The chemical problem at this site was how to grip a surface of short strands and loops, where alanines, prolines and branched hydrophobic side chains lay among polar groups and exposed backbone. A binder had to cover the greasy parts while giving any buried polar atom a partner. The target was a type IV pilus biogenesis protein from Rhodobacterales, possibly a single domain of it, and the binder was a nanobody.

The target sequence: MTQSTPAPSNATTAQAATQENTLPLTGVTLIGTVIAPSGPTAFVRLARGAVKRVTPGDRINGAIVAAIGEGTLHLQRGSSVTALTMPGS

The starting nanobody: EVQLVESGGGVVQPGGSLRLSCVASRIISSSNPMAWYRQTPGNQRDWLATIIAGNIQAYADSVKGRFTVSRDNAKNTVYLQMNSLRPEDTALYYCRDLTGDYWGQGTLVTVSS

A model of the two together, with the target as the first chain:
């Protein structure tokens, strides 16, 4: 289940002007988190199946990896936050 | 370009408190994710705390309950309130703007035993 309710967008114009920053996060799955003294790390599976290791400041489909907690990842575009949690079964 | 300037560091005794400030050189979005790190000589920078949109905060276990990150949008400033300071908190403290990957120059905190 997606948690955020995105603001309505002008799909034709806004997507063309900001396509890289508004790419969907569908298919992106949080598969793990590690909290270490140097900082938190999250592991995500991208839509094509590749696994990416991310830390705060990295980007996924144009969204910023903003915060990582135990089993959670917050991605941010502008003021809009999308929370990913470890998948159910 | 954004320049970040940390301030508020100094010498304090164990058990003391300090409030660090991080001021950006131009107004940035009040929702920009901002983080605090610290570094001791010979080591990599350690993450301490992050504040993001919606006032969501995250803390490293080593500082949870003692440090609080906050933001004053009117002053374009992020704060780190540090309480119950210990000698192992002695370090150079940095703020970071995650949107542009900007870092400040750091402010030194010394907790003398």
């Amino acid at each position: 289940m997606t948690q955020s309710t995105p603001a309505p967008s002008n799909a034709t114009t806004a997507q063309a002007a900001t396509q890289e920053n508004t790419l969907p996060l569908t298919g992106v799955t949080l598969i793990g988190t590690v909290i270490a003294p140097s900082g938190p790390t999250a592991f995500v599976r991208l839509a094509r199946g590749a696994v990416k290791r991310v830390t705060p400041g990295d980007r996924i489909n144009g969204a910023i990896v903003a915060a990582i907690g135990e089993g959670t990842l917050h991605l941010q575009r502008g003021s809009s936050v999308t929370a990913l949690t470890m998948p159910g079964s | 370009e954004v320049q970040l300037v940390e301030s508020g560091g100094g010498v304090v005794q164990p058990g003391g408190s300090l409030r660090l400030s991080c001021v950006a050189s131009r107004i940035i979005s009040s929702s920009n994710p901002m983080a605090w790190y610290r570094q001791t000589p010979g080591n990599q920078r350690d993450w301490l705390a992050t504040i993001i949109a919606g006032n969501i905060q995250a803390y490293a276990d080593s500082v949870k309950g003692r440090f609080t990150v906050s933001r004053d949008n009117a002053k374009n400033t992020v704060y780190l309130q540090m309480n119950s300071l210990r000698p192992e908190d002695t370090a150079l403290y940095y703020c970071r703007d995650l949107t542009g990957d900007y870092w400040g120059q750091g402010t030194l905190v010394t907790v003398s035993s």

Numbering ran sequentially along each chain, without an antibody numbering scheme. Every structure here, and every rise, fall or tie in affinity, was a computed estimate rather than a measurement.

In the starting model, the binder's CDR1 and CDR2 loops lay against the target's Ala66, His74, Gln76 and Ser79, while CDR3 reached Pro56, Arg59 and Ile64. Each mutant was built on the best design so far, the incumbent, and compared with it. Edits always refer to the binder.

## Mutant 1

R96S, in CDR3, sharply decreased predicted affinity. The binder's Arg96 had hydrogen-bonded to the backbone of the target's Pro56, and with serine there was no reliable binding pose. Serine was probably too short to fill arginine's role, whether in contacting the target or supporting the loop.

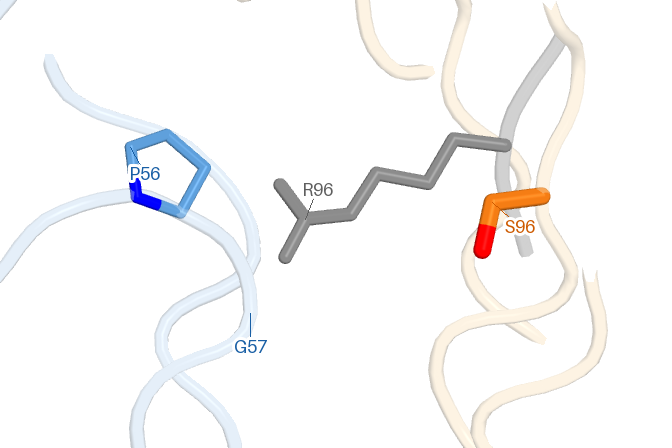
R96S near the target's Pro56 and Gly57, with the old side chain gray, the new one orange and target residues blue. Only one of the repeated predictions is pictured each time, with dashes for its possible hydrogen bonds; the text counts only contacts that most of the models share.

## Mutant 2

P33Y, I56H and L98Y, one in each CDR, together brought a large decrease in predicted affinity. The binder's Pro33 had rested on the target's Ala66 and Gln76, Ile56 on His74, and Leu98 on Pro56, Gly57 and Ala66. No convincing complex emerged. Three aromatic rings may have crowded the interface, but none could be blamed individually.

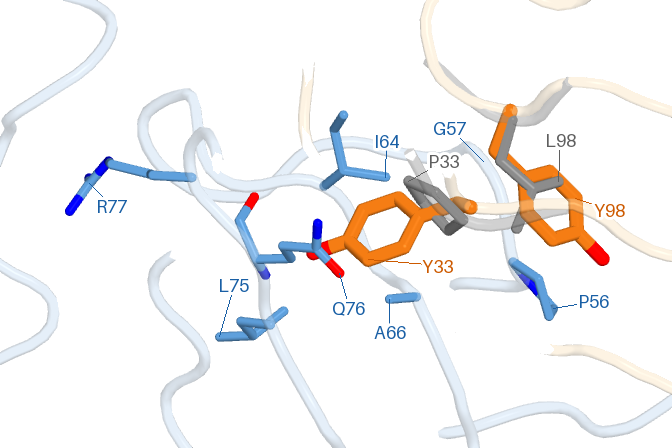
L98Y and P33Y, laid onto the earlier pose, near the target's Pro56, Ile64, Ala66 and Gln76.

## Mutant 3

With G54K in CDR2 and L98F and D101N in CDR3, predicted affinity decreased steeply. The model could not place this mutant with confidence. Of the replaced residues, only Leu98 had steadily touched the target, so a rigid ring there was one suspect, although the other edits also shifted the binder's charge.

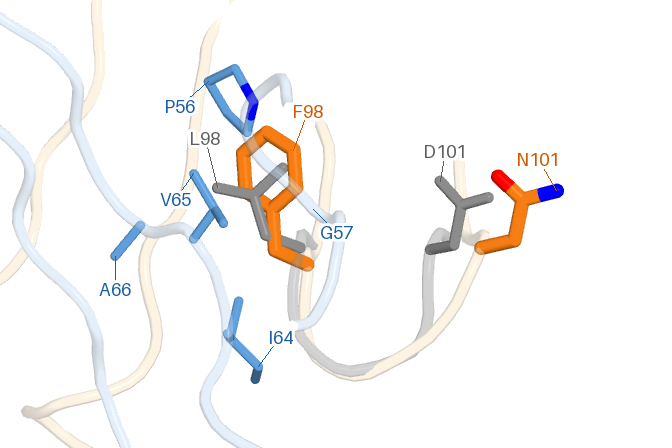
L98F and D101N, laid onto the earlier pose, near the target's Pro56, Gly57, Ile64 and Ala66.

## Mutant 4

P33I in CDR1 and I56S in CDR2 greatly decreased predicted affinity. No dependable pose remained. Losing proline could have loosened the loop over the target's Ala66 and Gln76, while serine offered little hydrophobic surface to its His74.

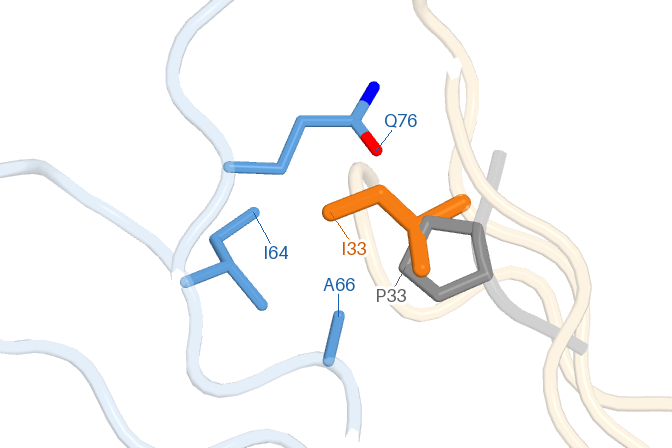
P33I near the target's Ile64, Ala66 and Gln76.

## Mutant 5

For P33L in CDR1 with T50M and A53I in CDR2, the result was a large decrease in predicted affinity. The binder's Thr50 had only grazed the target's Ala66, while Ala53 had touched Ser79 and bonded through its backbone to Gln76. All three replacements were bulkier, perhaps explaining the uncertain docking. The starting design remained the incumbent.

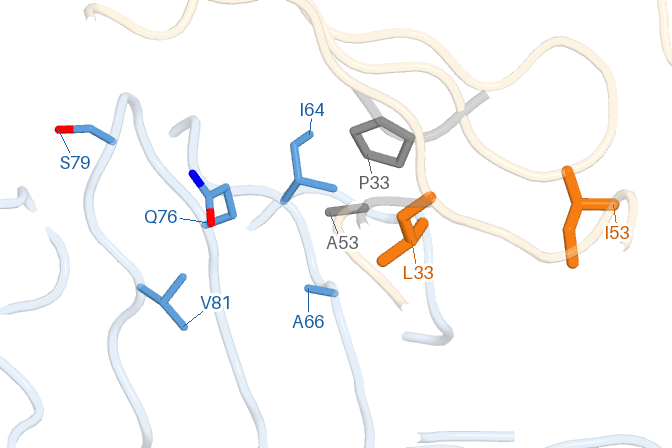
P33L and A53I near the target's Ala66, Gln76, Ser79 and Val81.

## Mutant 6

S31D in CDR1, with L98M and G100D in CDR3, increased predicted affinity. The binder's Asp31 kept serine's contacts with the target's Gln76 and Ser79, and Asp100 made no steady contact. Met98 retained the target's Pro56 and Ala66, traded Gly57 for Ile64, and added a backbone hydrogen bond to Arg59. Its flexible, unbranched side chain may have let the loop settle better, though this mutant did not isolate it.

Nearby, the binder's framework Tyr37 replaced Arg96 in bonding to the target's Pro56 backbone, and Trp47 gained Pro56 and Ala67. The binder's Pro33 lost the target's Ala66, and Thr99 lost Ile64. All three edits were carried forward.

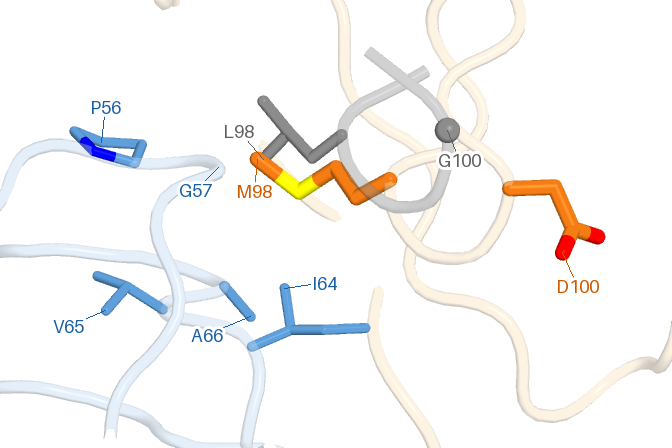
L98M and G100D near the target's Pro56, Gly57, Ile64 and Ala66.

## Mutant 7

T50W and A58F in CDR2, plus M98E in CDR3, sharply decreased predicted affinity. In the incumbent, Thr50 lay against the target's Ala66 and hydrogen-bonded to its backbone, while Ala58 just brushed Ala67. The mutant had no credible pose. Large rings over those small alanines could have been responsible, as could a charge on the hydrophobic patch that Met98 had covered.

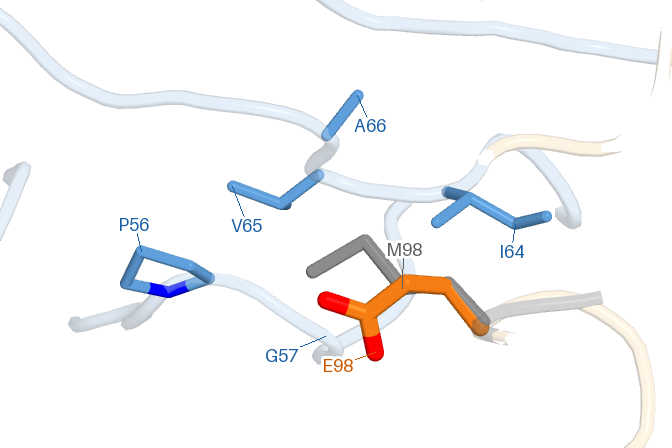
M98E, laid onto the earlier pose, near the target's Pro56, Ile64 and Ala66.

## Mutant 8

Reversing the CDR1 edit with D31S left predicted affinity essentially unchanged. Serine kept the backbone hydrogen bond to the target's Gln76 and the contact with Ser79. The acidic side chain therefore seemed unnecessary for the earlier gain, but the incumbent retained it.

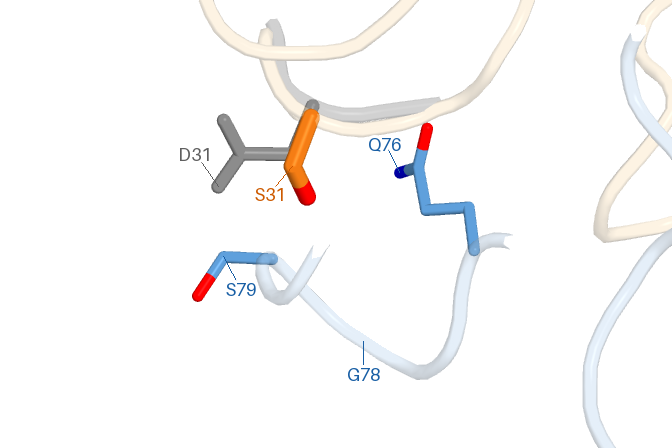
D31S near the target's Gln76, Gly78 and Ser79.

## Mutant 9

After M98L and T99Y in CDR3, predicted affinity decreased markedly. Both original residues had made backbone hydrogen bonds to the target's Arg59, and the mutant found no trustworthy pose. Branching at one position and a ring at the next may have disturbed that stretch of backbone.

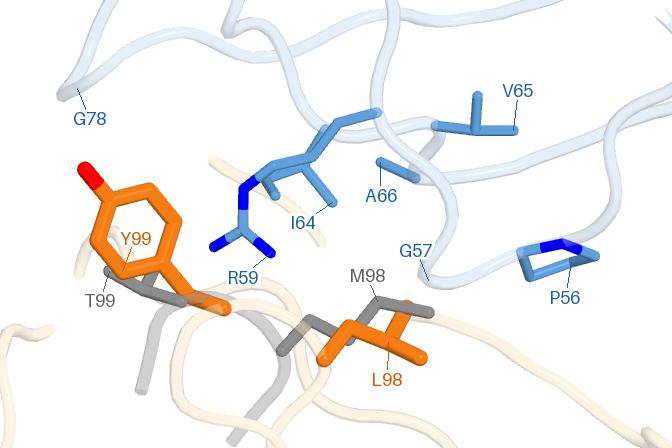
M98L and T99Y near the target's Pro56, Arg59, Ile64 and Ala66.

## Mutant 10

R96K, in CDR3, caused a large decrease in predicted affinity. The incumbent's Arg96 only skimmed the target's Pro56 and Gly57, so contacts did not explain why the pose became unreliable. Since neither serine nor the equally charged lysine could substitute, arginine's guanidinium group may have helped organize the binder itself.

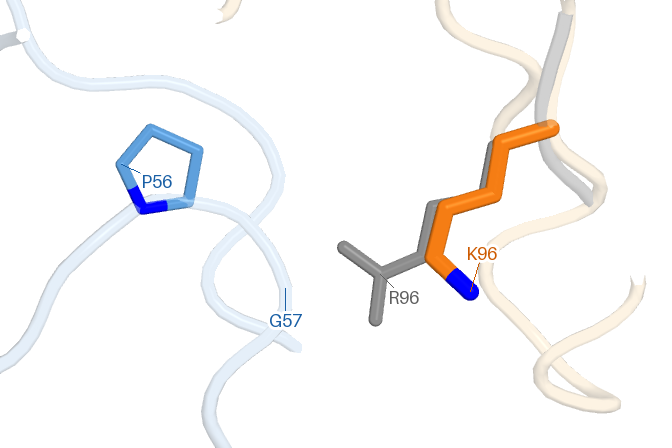
R96K, laid onto the earlier pose, near the target's Pro56 and Gly57.

## Mutant 11

I52S, in CDR2, decreased predicted affinity. Isoleucine had spanned the target's Ala66, His74, Gln76 and Val81, whereas serine reached only Ala66. The binder shifted, its Trp47 gaining the target's Pro37 and Gly39 while its Asp31 let go of Gln76 and Ser79. Hydrophobic bulk at position 52 apparently helped anchor the neighboring loop too.

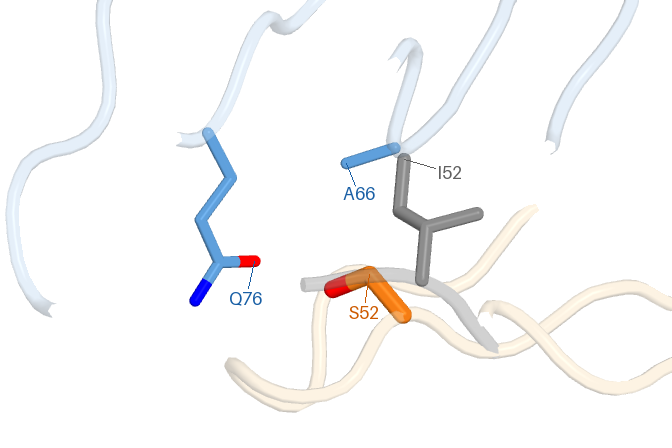
I52S near the target's Ala66 and Gln76, with the old binder laid onto the new pose.

## Mutant 12

D31A, in CDR1, made no appreciable difference to predicted affinity. Like serine and aspartate, alanine touched the target's Ser79 and bonded to Gln76 through the backbone, an interaction needing no polar side chain. The incumbent stayed.

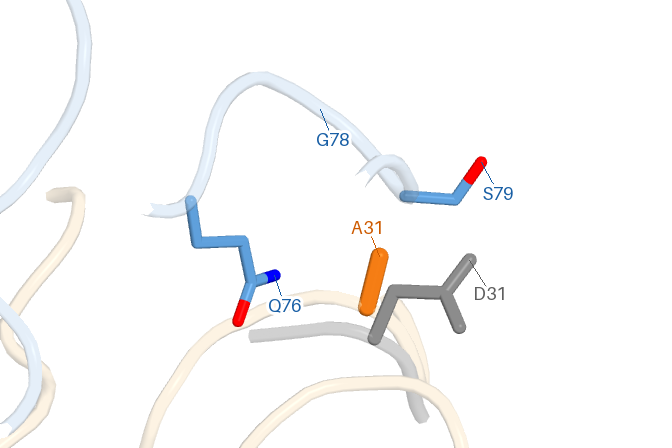
D31A near the target's Gln76, Gly78 and Ser79.

## Mutant 13

Pairing D31S in CDR1 with T50D in CDR2 decreased predicted affinity severely. No well-defined complex was found. Because D31S alone had been neutral, T50D was the likely cause. Threonine had offered the target's Ala66 both a methyl group and a hydroxyl, whereas a carboxylate could neither donate a hydrogen bond nor be buried cheaply.

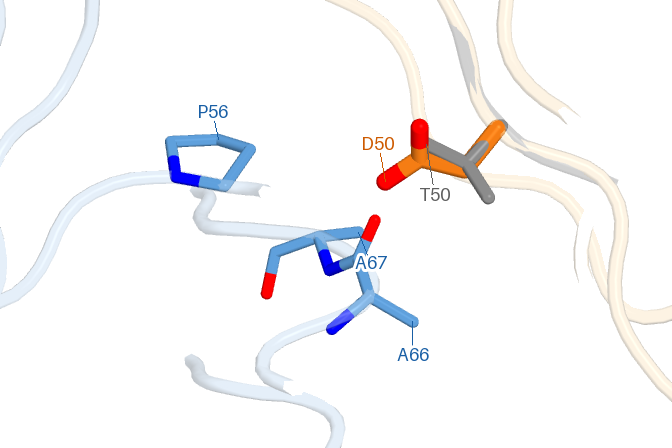
T50D, laid onto the earlier pose, near the target's Pro56, Ala66 and Ala67.

## Mutant 14

With A58V in CDR2 and T99Q in CDR3, predicted affinity increased. Valine turned a glancing contact with the target's Ala67 into real packing and also reached His74. Glutamine kept the backbone bond to the target's Arg59 and extended to Ile64, although the binder's Ile56 lost Val81. Either modest enlargement could have helped, and both entered the incumbent.

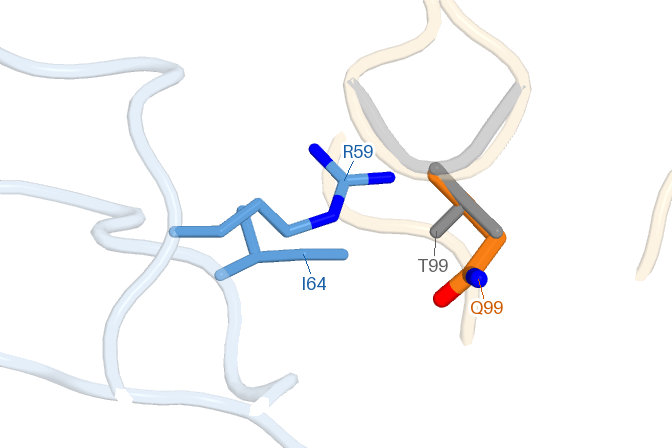
T99Q near the target's Arg59 and Ile64.

## Mutant 15

I52L, in CDR2, increased predicted affinity and was adopted. Leucine held the target's Ala66 and Val81 but gave up His74, while the binder's Ile56 regained Val81. The contacts did not fully explain the gain. Moving the branch point outward may have let the two hydrophobic side chains nest better.

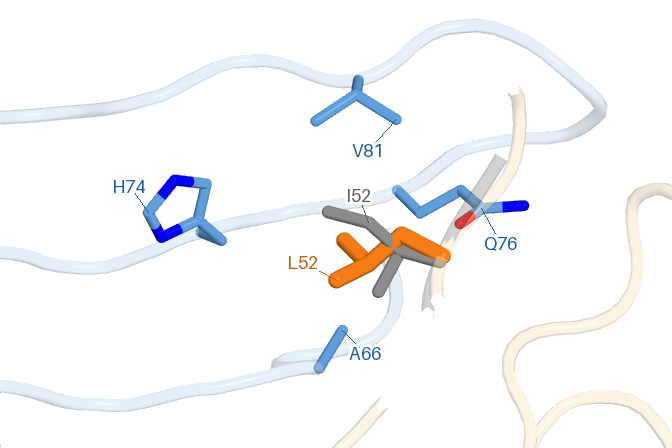
I52L near the target's Ala66, His74, Gln76 and Val81.

## Mutant 16

M98L, now alone in CDR3, produced a decrease in predicted affinity. Leucine still covered the target's Ile64 and Ala66, but lost Pro56 and the backbone bond to Arg59. This isolated methionine's advantage, which probably came from its reach and flexibility.

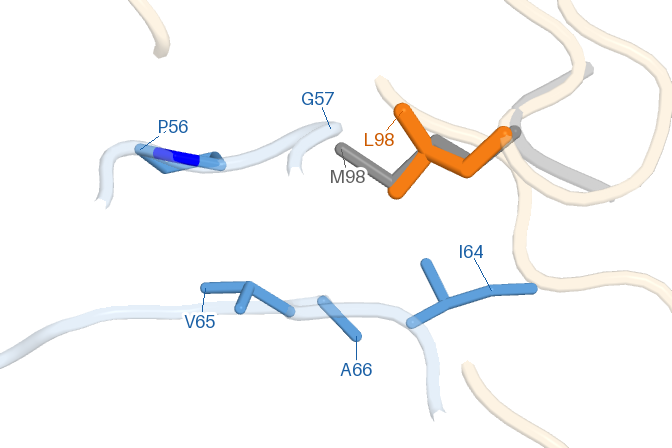
M98L near the target's Pro56, Gly57, Ile64 and Ala66.

## Mutant 17

L52P in CDR2 and Q99Y in CDR3 led to a steep decrease in predicted affinity. Proline kept the target's Ala66 but missed Val81. Tyrosine preserved glutamine's contacts, yet the binder's neighboring Met98 lost its bond to the target's Arg59. Two separate parts of the interface had suffered, and the blame could not be divided.

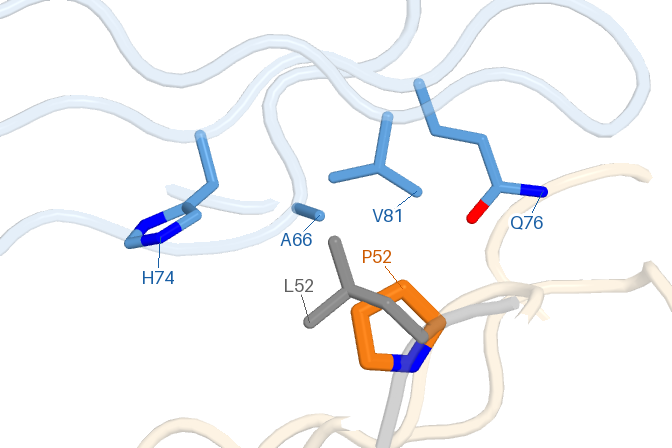
L52P near the target's Ala66, His74, Gln76 and Val81.

## Mutant 18

M98Y, in CDR3, greatly decreased predicted affinity. Tyrosine kept all of methionine's contacts and added the target's Gly57, and the binder's Leu52 gained His74, so the contacts offered no explanation. A rigid ring may have fitted only with strain, or buried its hydroxyl without a partner.

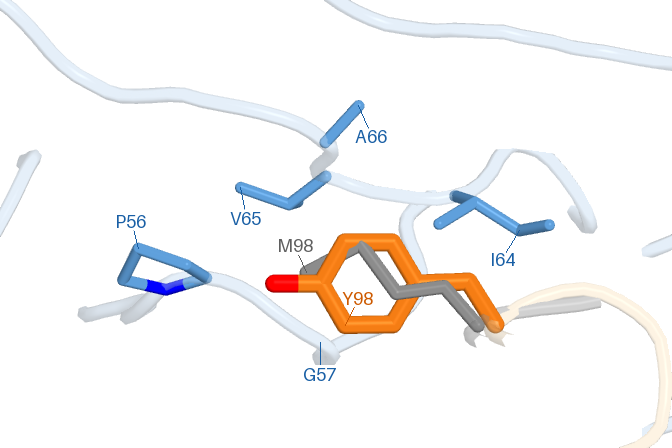
M98Y near the target's Pro56, Gly57, Ile64 and Ala66.

## Mutant 19

When A53L and V58I were combined in CDR2, predicted affinity decreased. Ile58 made the same contacts as valine, and Leu53 added the target's Val81. However, the binder's Asp31 lost the target's Ser79, Leu52 lost Ala66, and Ile56 lost Val81. The extra bulk seemed to displace neighbors that had already fitted.

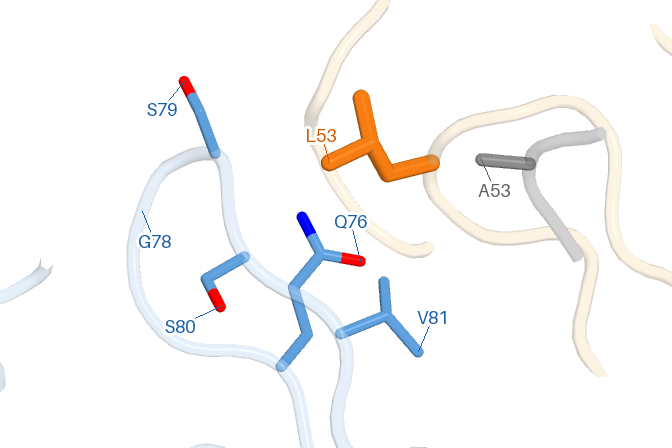
A53L near the target's Gln76, Ser79 and Val81.

## What the predictions favored

The best design was mutant 15, carrying S31D, I52L, A58V, L98M, T99Q and G100D. Its modelled interface was confident, and its predicted affinity had increased greatly over the start.

Its sequence: EVQLVESGGGVVQPGGSLRLSCVASRIISSDNPMAWYRQTPGNQRDWLATILAGNIQVYADSVKGRFTVSRDNAKNTVYLQMNSLRPEDTALYYCRDMQDDYWGQGTLVTVSS

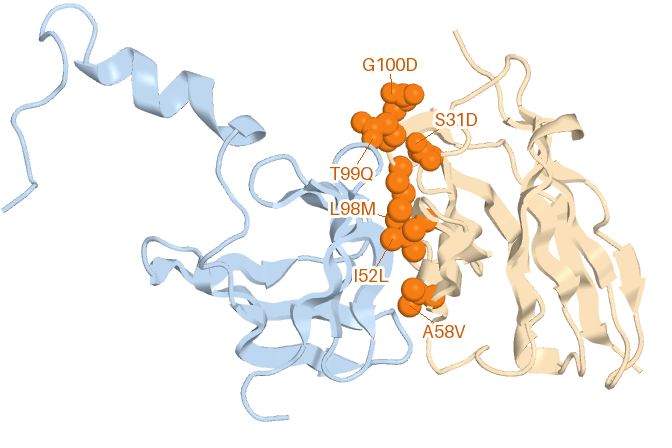
The final complex, with the target pale blue, the binder pale orange and side chains that differ from the start as orange spheres.

The predictions favored moderately sized hydrophobic side chains around the target's Ala66. Flexible methionine at binder position 98 spanned Pro56, Ile64 and Ala66, and leucine at 52 bridged Ala66 and Val81. The binder's Val58, over Ala67 and His74, and Gln99, against Ile64, were favored as a pair.

Hydrogen bonds framed that core. The binder's Tyr37 and Thr50 bonded to the target backbone at Pro56 and Ala66. The binder backbone met the target's Gln76 through positions 31 and 53, and Arg59 through 98 and 99. Position 31 accepted alanine, serine or aspartate, whereas 96 appeared to need arginine. Pro33 seemed worth keeping, though it was never edited alone. The binder's Asp61 lay near the target's Glu70, a possible repulsion left untested.

The predictions argued against aromatic rings at 98, an acid at 50, shrinking 52 and crowding CDR2. They favored side chains that fitted without disturbing the backbone hydrogen bonds, even over those that touched more of the target.